# Mutating a minibinder against a Mor domain protein

The starting design was an 89-residue minibinder that laid its second and third helices against a Mor transcription activator domain-containing protein from Rikenellaceae. All structures and binding changes described here were computed, not measured.

Target sequence: MTLTVYDKQLIGEVERMFPDHHAGEVVERLIRMGVVDTVRCKILVVREYVNELVGRGTGKVDAMYMAAEKFCCSYEYVRKCMYYYKEVNLA

Starting design: GRAAARAVAERLLRDPRVRRFFERRRALAAELFRRELPDVSVSSFAEIVVPLLVRTVRYAYGLTPEESRALYELALVQFIAYFEEARRQ

Predicted structure:
Amino acid sequence: MTLTVYDKQLIGEVERMFPDHHAGEVVERLIRMGVVDTVRCKILVVREYVNELVGRGTGKVDAMYMAAEKFCCSYEYVRKCMYYYKEVNLA
Amino acid sequence: GRAAARAVAERLLRDPRVRRFFERRRALAAELFRRELPDVSVSSFAEIVVPLLVRTVRYAYGLTPEESRALYELALVQFIAYFEEARRQ
Repeated sequence: MTLTVYDKQLIGEVERMFPDHHAGEVVERLIRMGVVDTVRCKILVVREYVNELVGRGTGKVDAMYMAAEKFCCSYEYVRKCMYYYKEVNLA
Repeated sequence: GRAAARAVAERLLRDPRVRRFFERRRALAAELFRRELPDVSVSSFAEIVVPLLVRTVRYAYGLTPEESRALYELALVQFIAYFEEARRQ
């Protein structure tokens, strides 16, 4: 299974938090086994980022373009995260 | 306050969708832990796994930082107990 950009970002974050525990290797294995599914989480991460910017006073369209840049995805994908994927199952 | 955040976390731990999510992933993580990570302590492993799963629930339910922390603390206890049993097998 090929690791996504989000998988690699998460692994890097964990390696910085737990440098003495081989945590990056543990997280990579968890991802490959399906314990952690960062693809399902990216909708939720995008939504939270946009909502935080709006909550701080950024215009919604501007916040969505900022999210598209931050997460390396299209504006249309961000728009779908906000309006068409409102209920995301945990399974 | 803290009492309200804990009440939310306790309610989430009883939510069938959250319970199924944690139980499925905890079982998979325990297999990895038991079979391939004999040198990693139970607490270290749980401290890696639980925040990742709580993060997903936080985003799915729009939890506040206080609610997420309460959920983490409650879930951590459950996961440690589960992983300790898995280590013994």

The binder's helix 2 ran along target Arg29, Leu30, Met33 and Val35, while helix 3 reached from target Ala23 and Val26 to Leu44 and Val45. Both helices surrounded target Leu90. Salt bridges joined binder Glu36 to target Arg29 and binder Arg55 to target Glu13.

## Variant 1: leucine 32 to methionine, serine 44 to tyrosine, tyrosine 61 to phenylalanine

In helix 2, binder Leu32 lay against target Arg29, Leu30 and Met33. In helix 3, Ser44 grazed target His21 and Tyr61 met target Leu90.

The predicted verdict was a loss. The variant could not be placed reliably on the target, leaving no contacts to explain why.

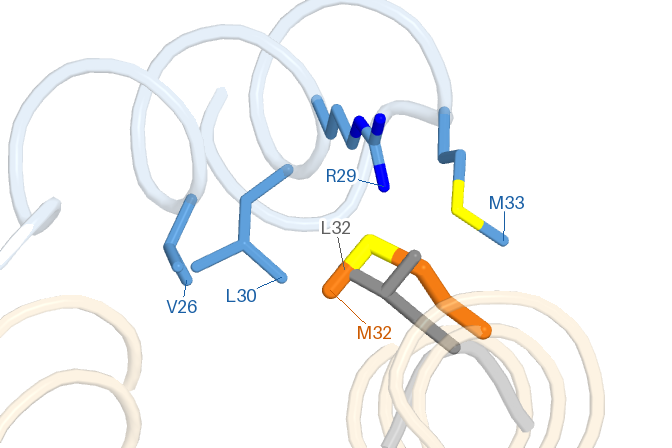
Leucine 32 to methionine, with the old side chain gray, the new one orange, and target Val26, Arg29, Leu30 and Met33 blue. Here and below, any dashes link polar atoms that lie close in one sampled model; the text goes by what most predictions agree on, which may be fewer bonds.

## Variant 2: leucine 28 to isoleucine, leucine 32 to glutamate, leucine 37 to histidine

On either side of binder Leu32, Leu28 touched target Val35 and the loop residue Leu37 touched target Val26.

Built from the starting design, this variant was predicted to be the weaker binder. Its placement was uncertain, though putting polar groups on a largely hydrophobic surface may have been costly.

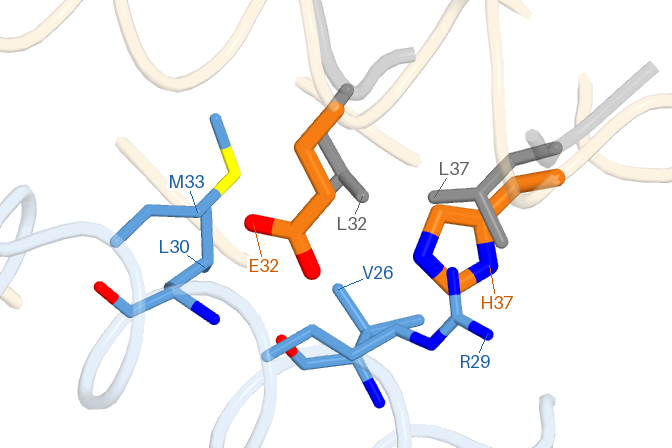
Leucine 32 to glutamate and leucine 37 to histidine, overlaid on the earlier pose beside target Val26, Arg29, Leu30 and Met33.

## Variant 3: leucine 32 to valine

Here binder Leu32, facing target Arg29, Leu30 and Met33, changed alone.

The prediction flagged it as probably tighter, and it became the running best. Val32 kept only target Met33, but binder Leu37 gained target Arg29 and binder Phe45 gained target Leu30, among other shifts. The shorter side chain perhaps let its neighbours settle closer.

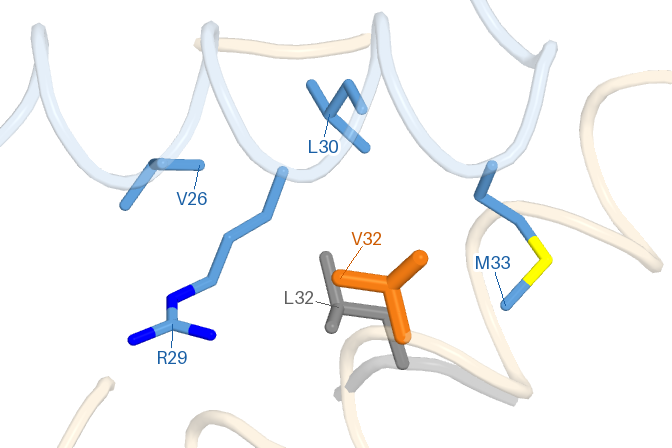
Leucine 32 to valine, with target Val26, Arg29, Leu30 and Met33.

## Variant 4: arginine 17 to glutamate, valine 40 to leucine, tyrosine 59 to histidine

Binder Arg17 in helix 2 brushed target Leu90, and Val40 in the loop had no lasting contact. Tyr59 in helix 3 rested against target Leu44, Arg47 and Glu48, hydrogen bonding to the last.

Computed binding improved, and all three mutations were carried forward. Glu17 touched target Leu90 and hydrogen bonded to its backbone, while Leu40 grazed target Val26. His59 met target Leu44 and Val45 and kept the bond to Glu48. Any of the three could have contributed.

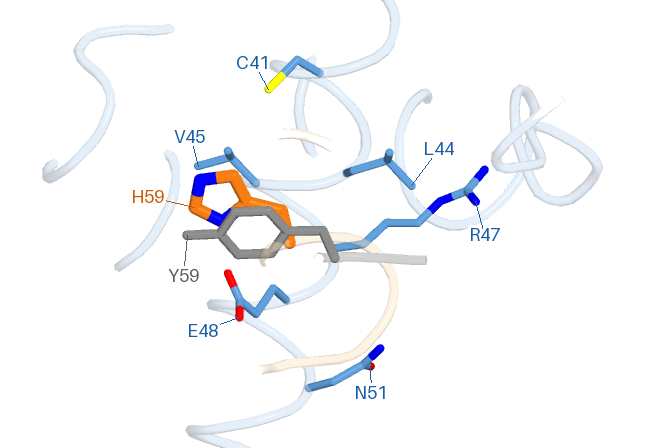
Tyrosine 59 to histidine, near target Leu44, Val45, Arg47 and Glu48.

## Variant 5: glutamate 47 to isoleucine, histidine 59 to phenylalanine, glycine 62 to tyrosine

Binder Glu47 in helix 3 skimmed target Phe18. His59 bonded to target Glu48, which the binder's loop residue Gly62 only just reached.

With these mutations, the modelled complex was far weaker and had no dependable arrangement. Phenylalanine cannot make histidine's hydrogen bond, and replacing glycine may have strained the loop, but neither effect was isolated.

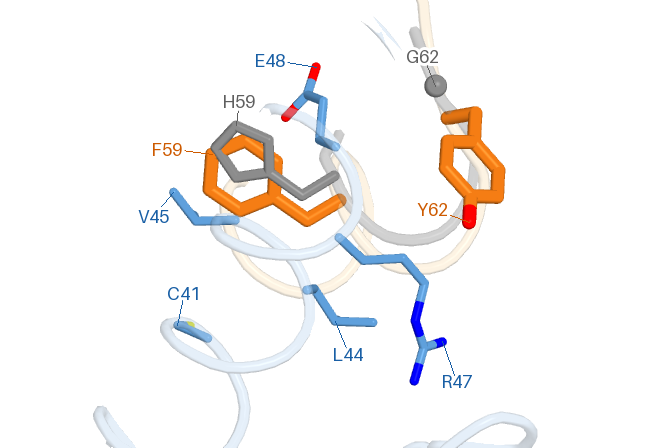
Histidine 59 to phenylalanine and glycine 62 to tyrosine, near target Leu44, Val45 and Glu48.

## Variant 6: glutamate 17 to phenylalanine, arginine 55 to asparagine, histidine 59 to tryptophan

Binder Glu17, Arg55 and His59 made polar links to the target's Leu90 backbone, Glu13 and Glu48, respectively.

The computed verdict was a large loss. No trustworthy pose emerged, plausibly because so much polar pairing was disturbed at once.

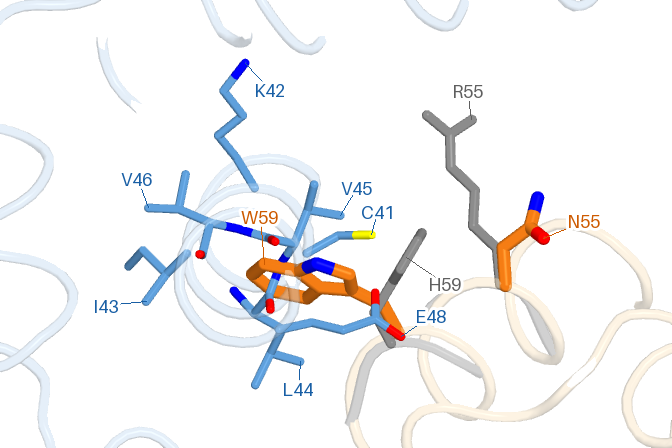
Histidine 59 to tryptophan and arginine 55 to asparagine, overlaid on the earlier pose near target Cys41, Leu44 and Glu48.

## Variant 7: arginine 35 to proline

Binder Arg35 in helix 2 made only glancing contact with target Met33.

Built from the running best, this variant was predicted to be much the weaker binder, and its position was unresolved. Proline lacks the backbone hydrogen that a helix needs, so it probably distorted helix 2 beside the Glu36 salt bridge.

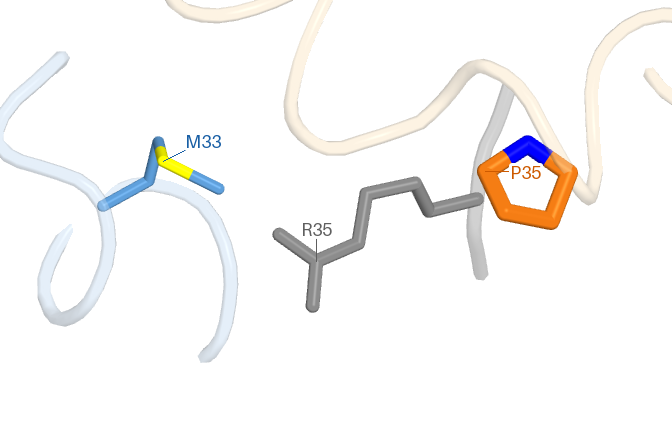
Arginine 35 to proline, overlaid on the earlier pose beside target Met33.

## Variant 8: histidine 59 to tyrosine

Binder His59, touching target Leu44 and Val45 and bonded to Glu48, reverted to its starting identity.

The reversion was flagged in prediction as probably looser. Tyr59 touched target Leu44 and Glu48 without the hydrogen bond, and binder Leu52 lost target Val27. Tyrosine had made that bond earlier, so histidine's advantage may lie in combining polarity with a compact fit.

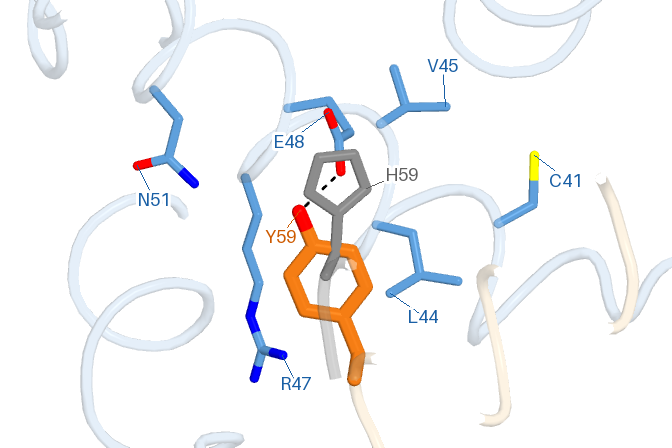
Histidine 59 to tyrosine, near target Leu44, Val45, Arg47 and Glu48.

## Variant 9: proline 51 to phenylalanine

Binder Pro51 sat within helix 3 and had no consistent contact with the target.

Predicted binding improved, making this the running best. Phe51 lay against target Val14, Met17 and Phe18. Binder Ser44 and Glu47 engaged target His21, although some contacts with target Val27 and Val35 lapsed. The ring probably helped by covering a hydrophobic patch, and removing proline may also have steadied the helix.

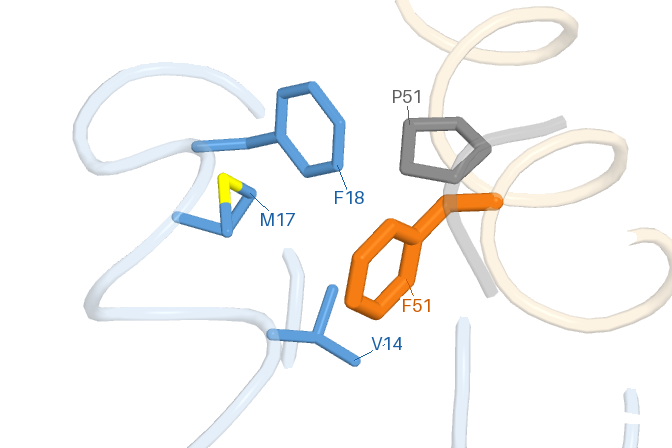
Proline 51 to phenylalanine, with target Val14, Met17 and Phe18.

## Variant 10: arginine 25 to glutamine, leucine 28 to phenylalanine, arginine 55 to glutamate

Binder Arg25 in helix 2 bonded to the target backbone at Val35 and Ala91, despite the like charge of target Arg40 nearby. Leu28 touched target Met33, and Arg55 paired with target Glu13 while touching target Glu48.

Once these mutations were introduced, the modelled complex was far weaker, with no reliable geometry. Glu55 might have repelled both target glutamates, though the other mutations could share the blame.

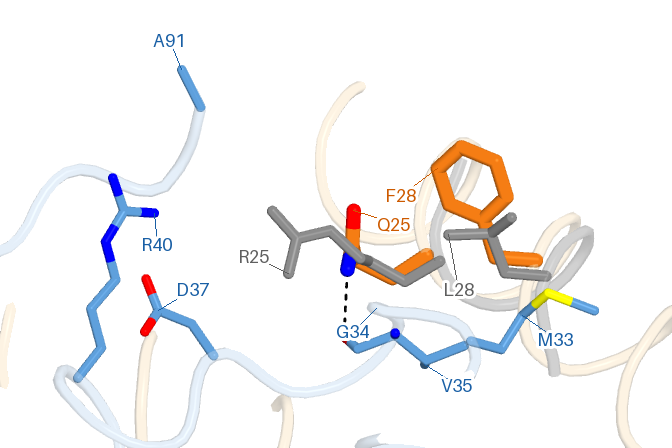
Arginine 25 to glutamine and leucine 28 to phenylalanine, near target Met33, Val35, Arg40 and Ala91.

## Variant 11: serine 44 to alanine

Binder Ser44 leaned on His21 in a target loop.

The predicted verdict was neutral, and the mutation was not kept. Ala44 held the same contact, suggesting that the hydroxyl mattered little.

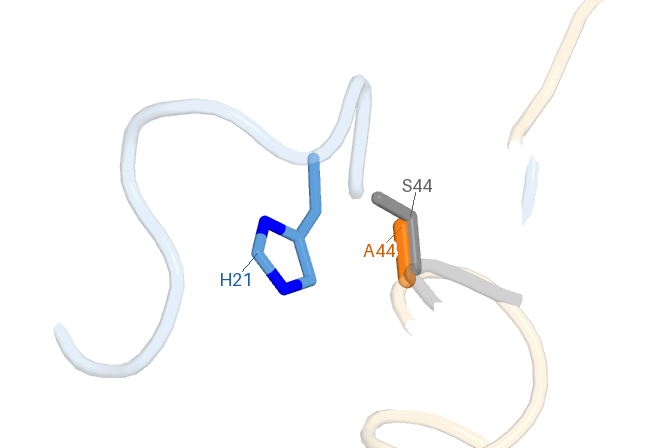
Serine 44 to alanine, with target His21.

## Variant 12: glutamate 17 to aspartate, glutamate 47 to isoleucine

Binder Glu17 touched target Leu90, while Glu47 met target Phe18 and hydrogen bonded to target His21.

This variant was predicted to be neither stronger nor weaker, and was set aside. Asp17 scarcely reached target Leu90, and Ile47 kept only target Phe18. A new hydrogen bond from binder Ser44 to target His21 may have compensated.

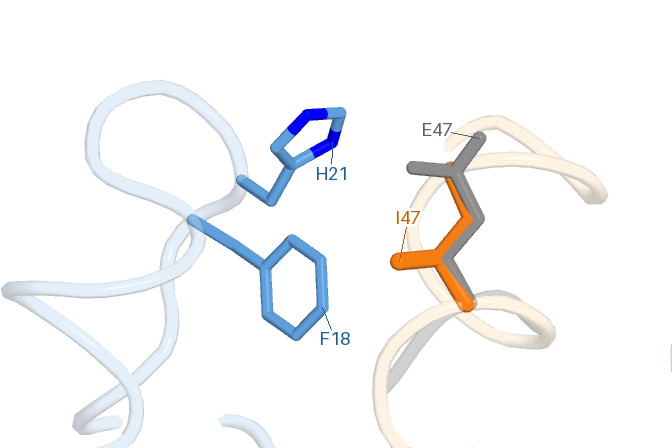
Glutamate 47 to isoleucine, with target Phe18 and His21.

## Variant 13: leucine 53 to phenylalanine

Binder Leu53 in helix 3 brushed target Val35.

In prediction, the variant was probably indistinguishable from the running best, which stayed. Phe53 met target Val35 more fully, but binder Arg25, Leu28 and Val49 lost contacts, perhaps cancelling the benefit.

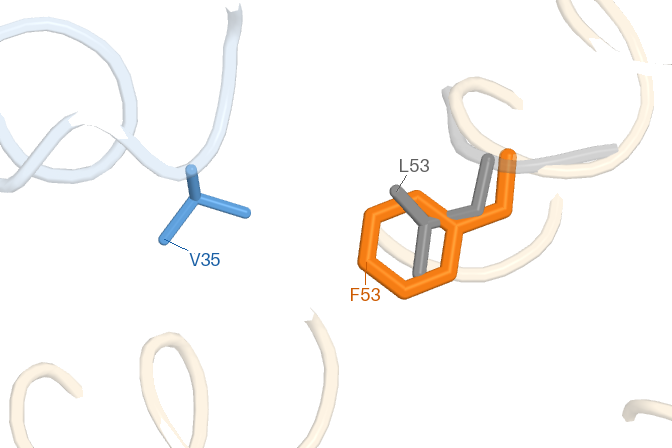
Leucine 53 to phenylalanine, with target Val35.

## Variant 14: serine 44 to aspartate, glutamate 47 to arginine, histidine 59 to leucine

Binder Ser44 and Glu47 both engaged target His21. His59 rested on target Leu44 and now hydrogen bonded to target Arg47 and Glu48.

Computed binding weakened relative to the running best. Asp44 lost steady contact, Arg47 kept only target Phe18, and Leu59 touched target Leu44, Val45 and Glu48. The missing hydrogen bonds at binder positions 47 and 59 were a plausible cause.

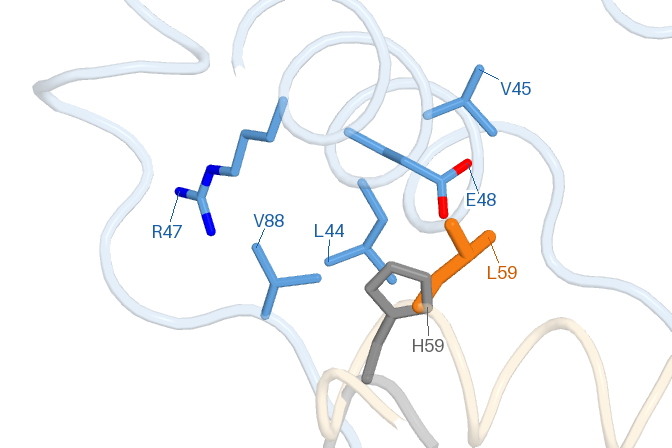
Histidine 59 to leucine, near target Leu44, Val45, Arg47 and Glu48.

## Variant 15: leucine 28 to valine, leucine 52 to isoleucine

Binder Leu28 touched target Met33, and Leu52 in helix 3 lay against target Leu10 and Val36.

With this pair, the modelled complex was tighter, and both were carried forward. Val28 reached target Met33 and Val35, and Ile52 met target Val14 and Val36, though binder Arg25 lost its bond to the target's Val35 backbone. Branching near the backbone may have improved the fit at either position.

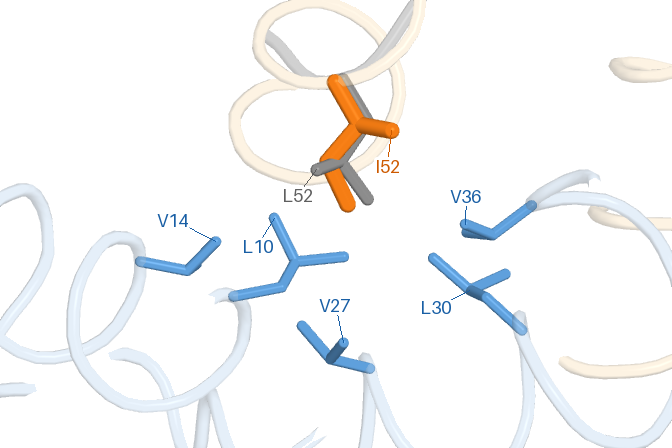
Leucine 52 to isoleucine, near target Leu10, Val14 and Val36.

## Variant 16: phenylalanine 21 to methionine

Binder Phe21 in helix 2 rested against target Leu90.

The predicted verdict was a loss. Met21 kept that contact, but binder Val57 lost target Leu90 and binder Thr56 lost target Leu44. The rigid ring probably supported this cluster better than a flexible chain.

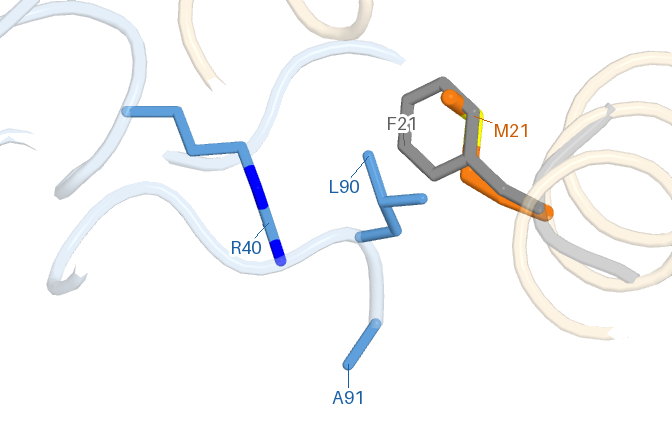
Phenylalanine 21 to methionine, with target Arg40, Leu90 and Ala91.

## The resulting design and what the target favored

Variant 15 was the overall best, predicted to bind far better than the start. It carried the new residues Glu17, Val28, Val32, Leu40, Phe51, Ile52 and His59.

Final design: GRAAARAVAERLLRDPEVRRFFERRRAVAAEVFRRELPDLSVSSFAEIVVFILVRTVRHAYGLTPEESRALYELALVQFIAYFEEARRQ

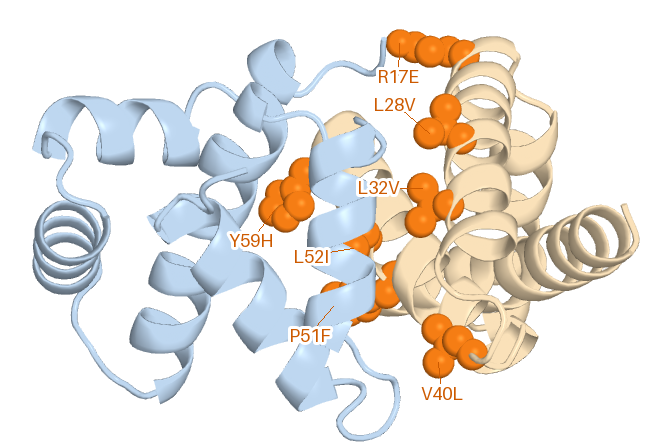
The final complex, with the target pale blue, the binder pale orange and the side chains that differ from the start as orange spheres.

The predictions favored a hydrophobic face fitted to each part of the target. Aromatic rings suited binder position 51, over target Val14, Met17 and Phe18, and position 21, against target Leu90. Compact valine suited position 32 beside target Met33, while Val28 and Ile52 were favored as a pair. Binder Phe45, Ile48 and Val49 completed this face but were never varied.

Around it, the favored design kept polar partners: binder His59 for target Arg47 and Glu48, Arg55 for target Glu13, Glu36 for target Arg29 and Arg32, and Arg25 for the target backbone. Of these, only His59 was tested alone. Alanine at binder position 44 and extra bulk at 53 made little predicted difference.

The predictions argued against proline within the contacting helices and methionine at position 21. Less directly, since those mutations came in groups, they disfavored polar replacements at 32 and 37, losing the positive charge at 55, and hydrophobic substitutes for His59.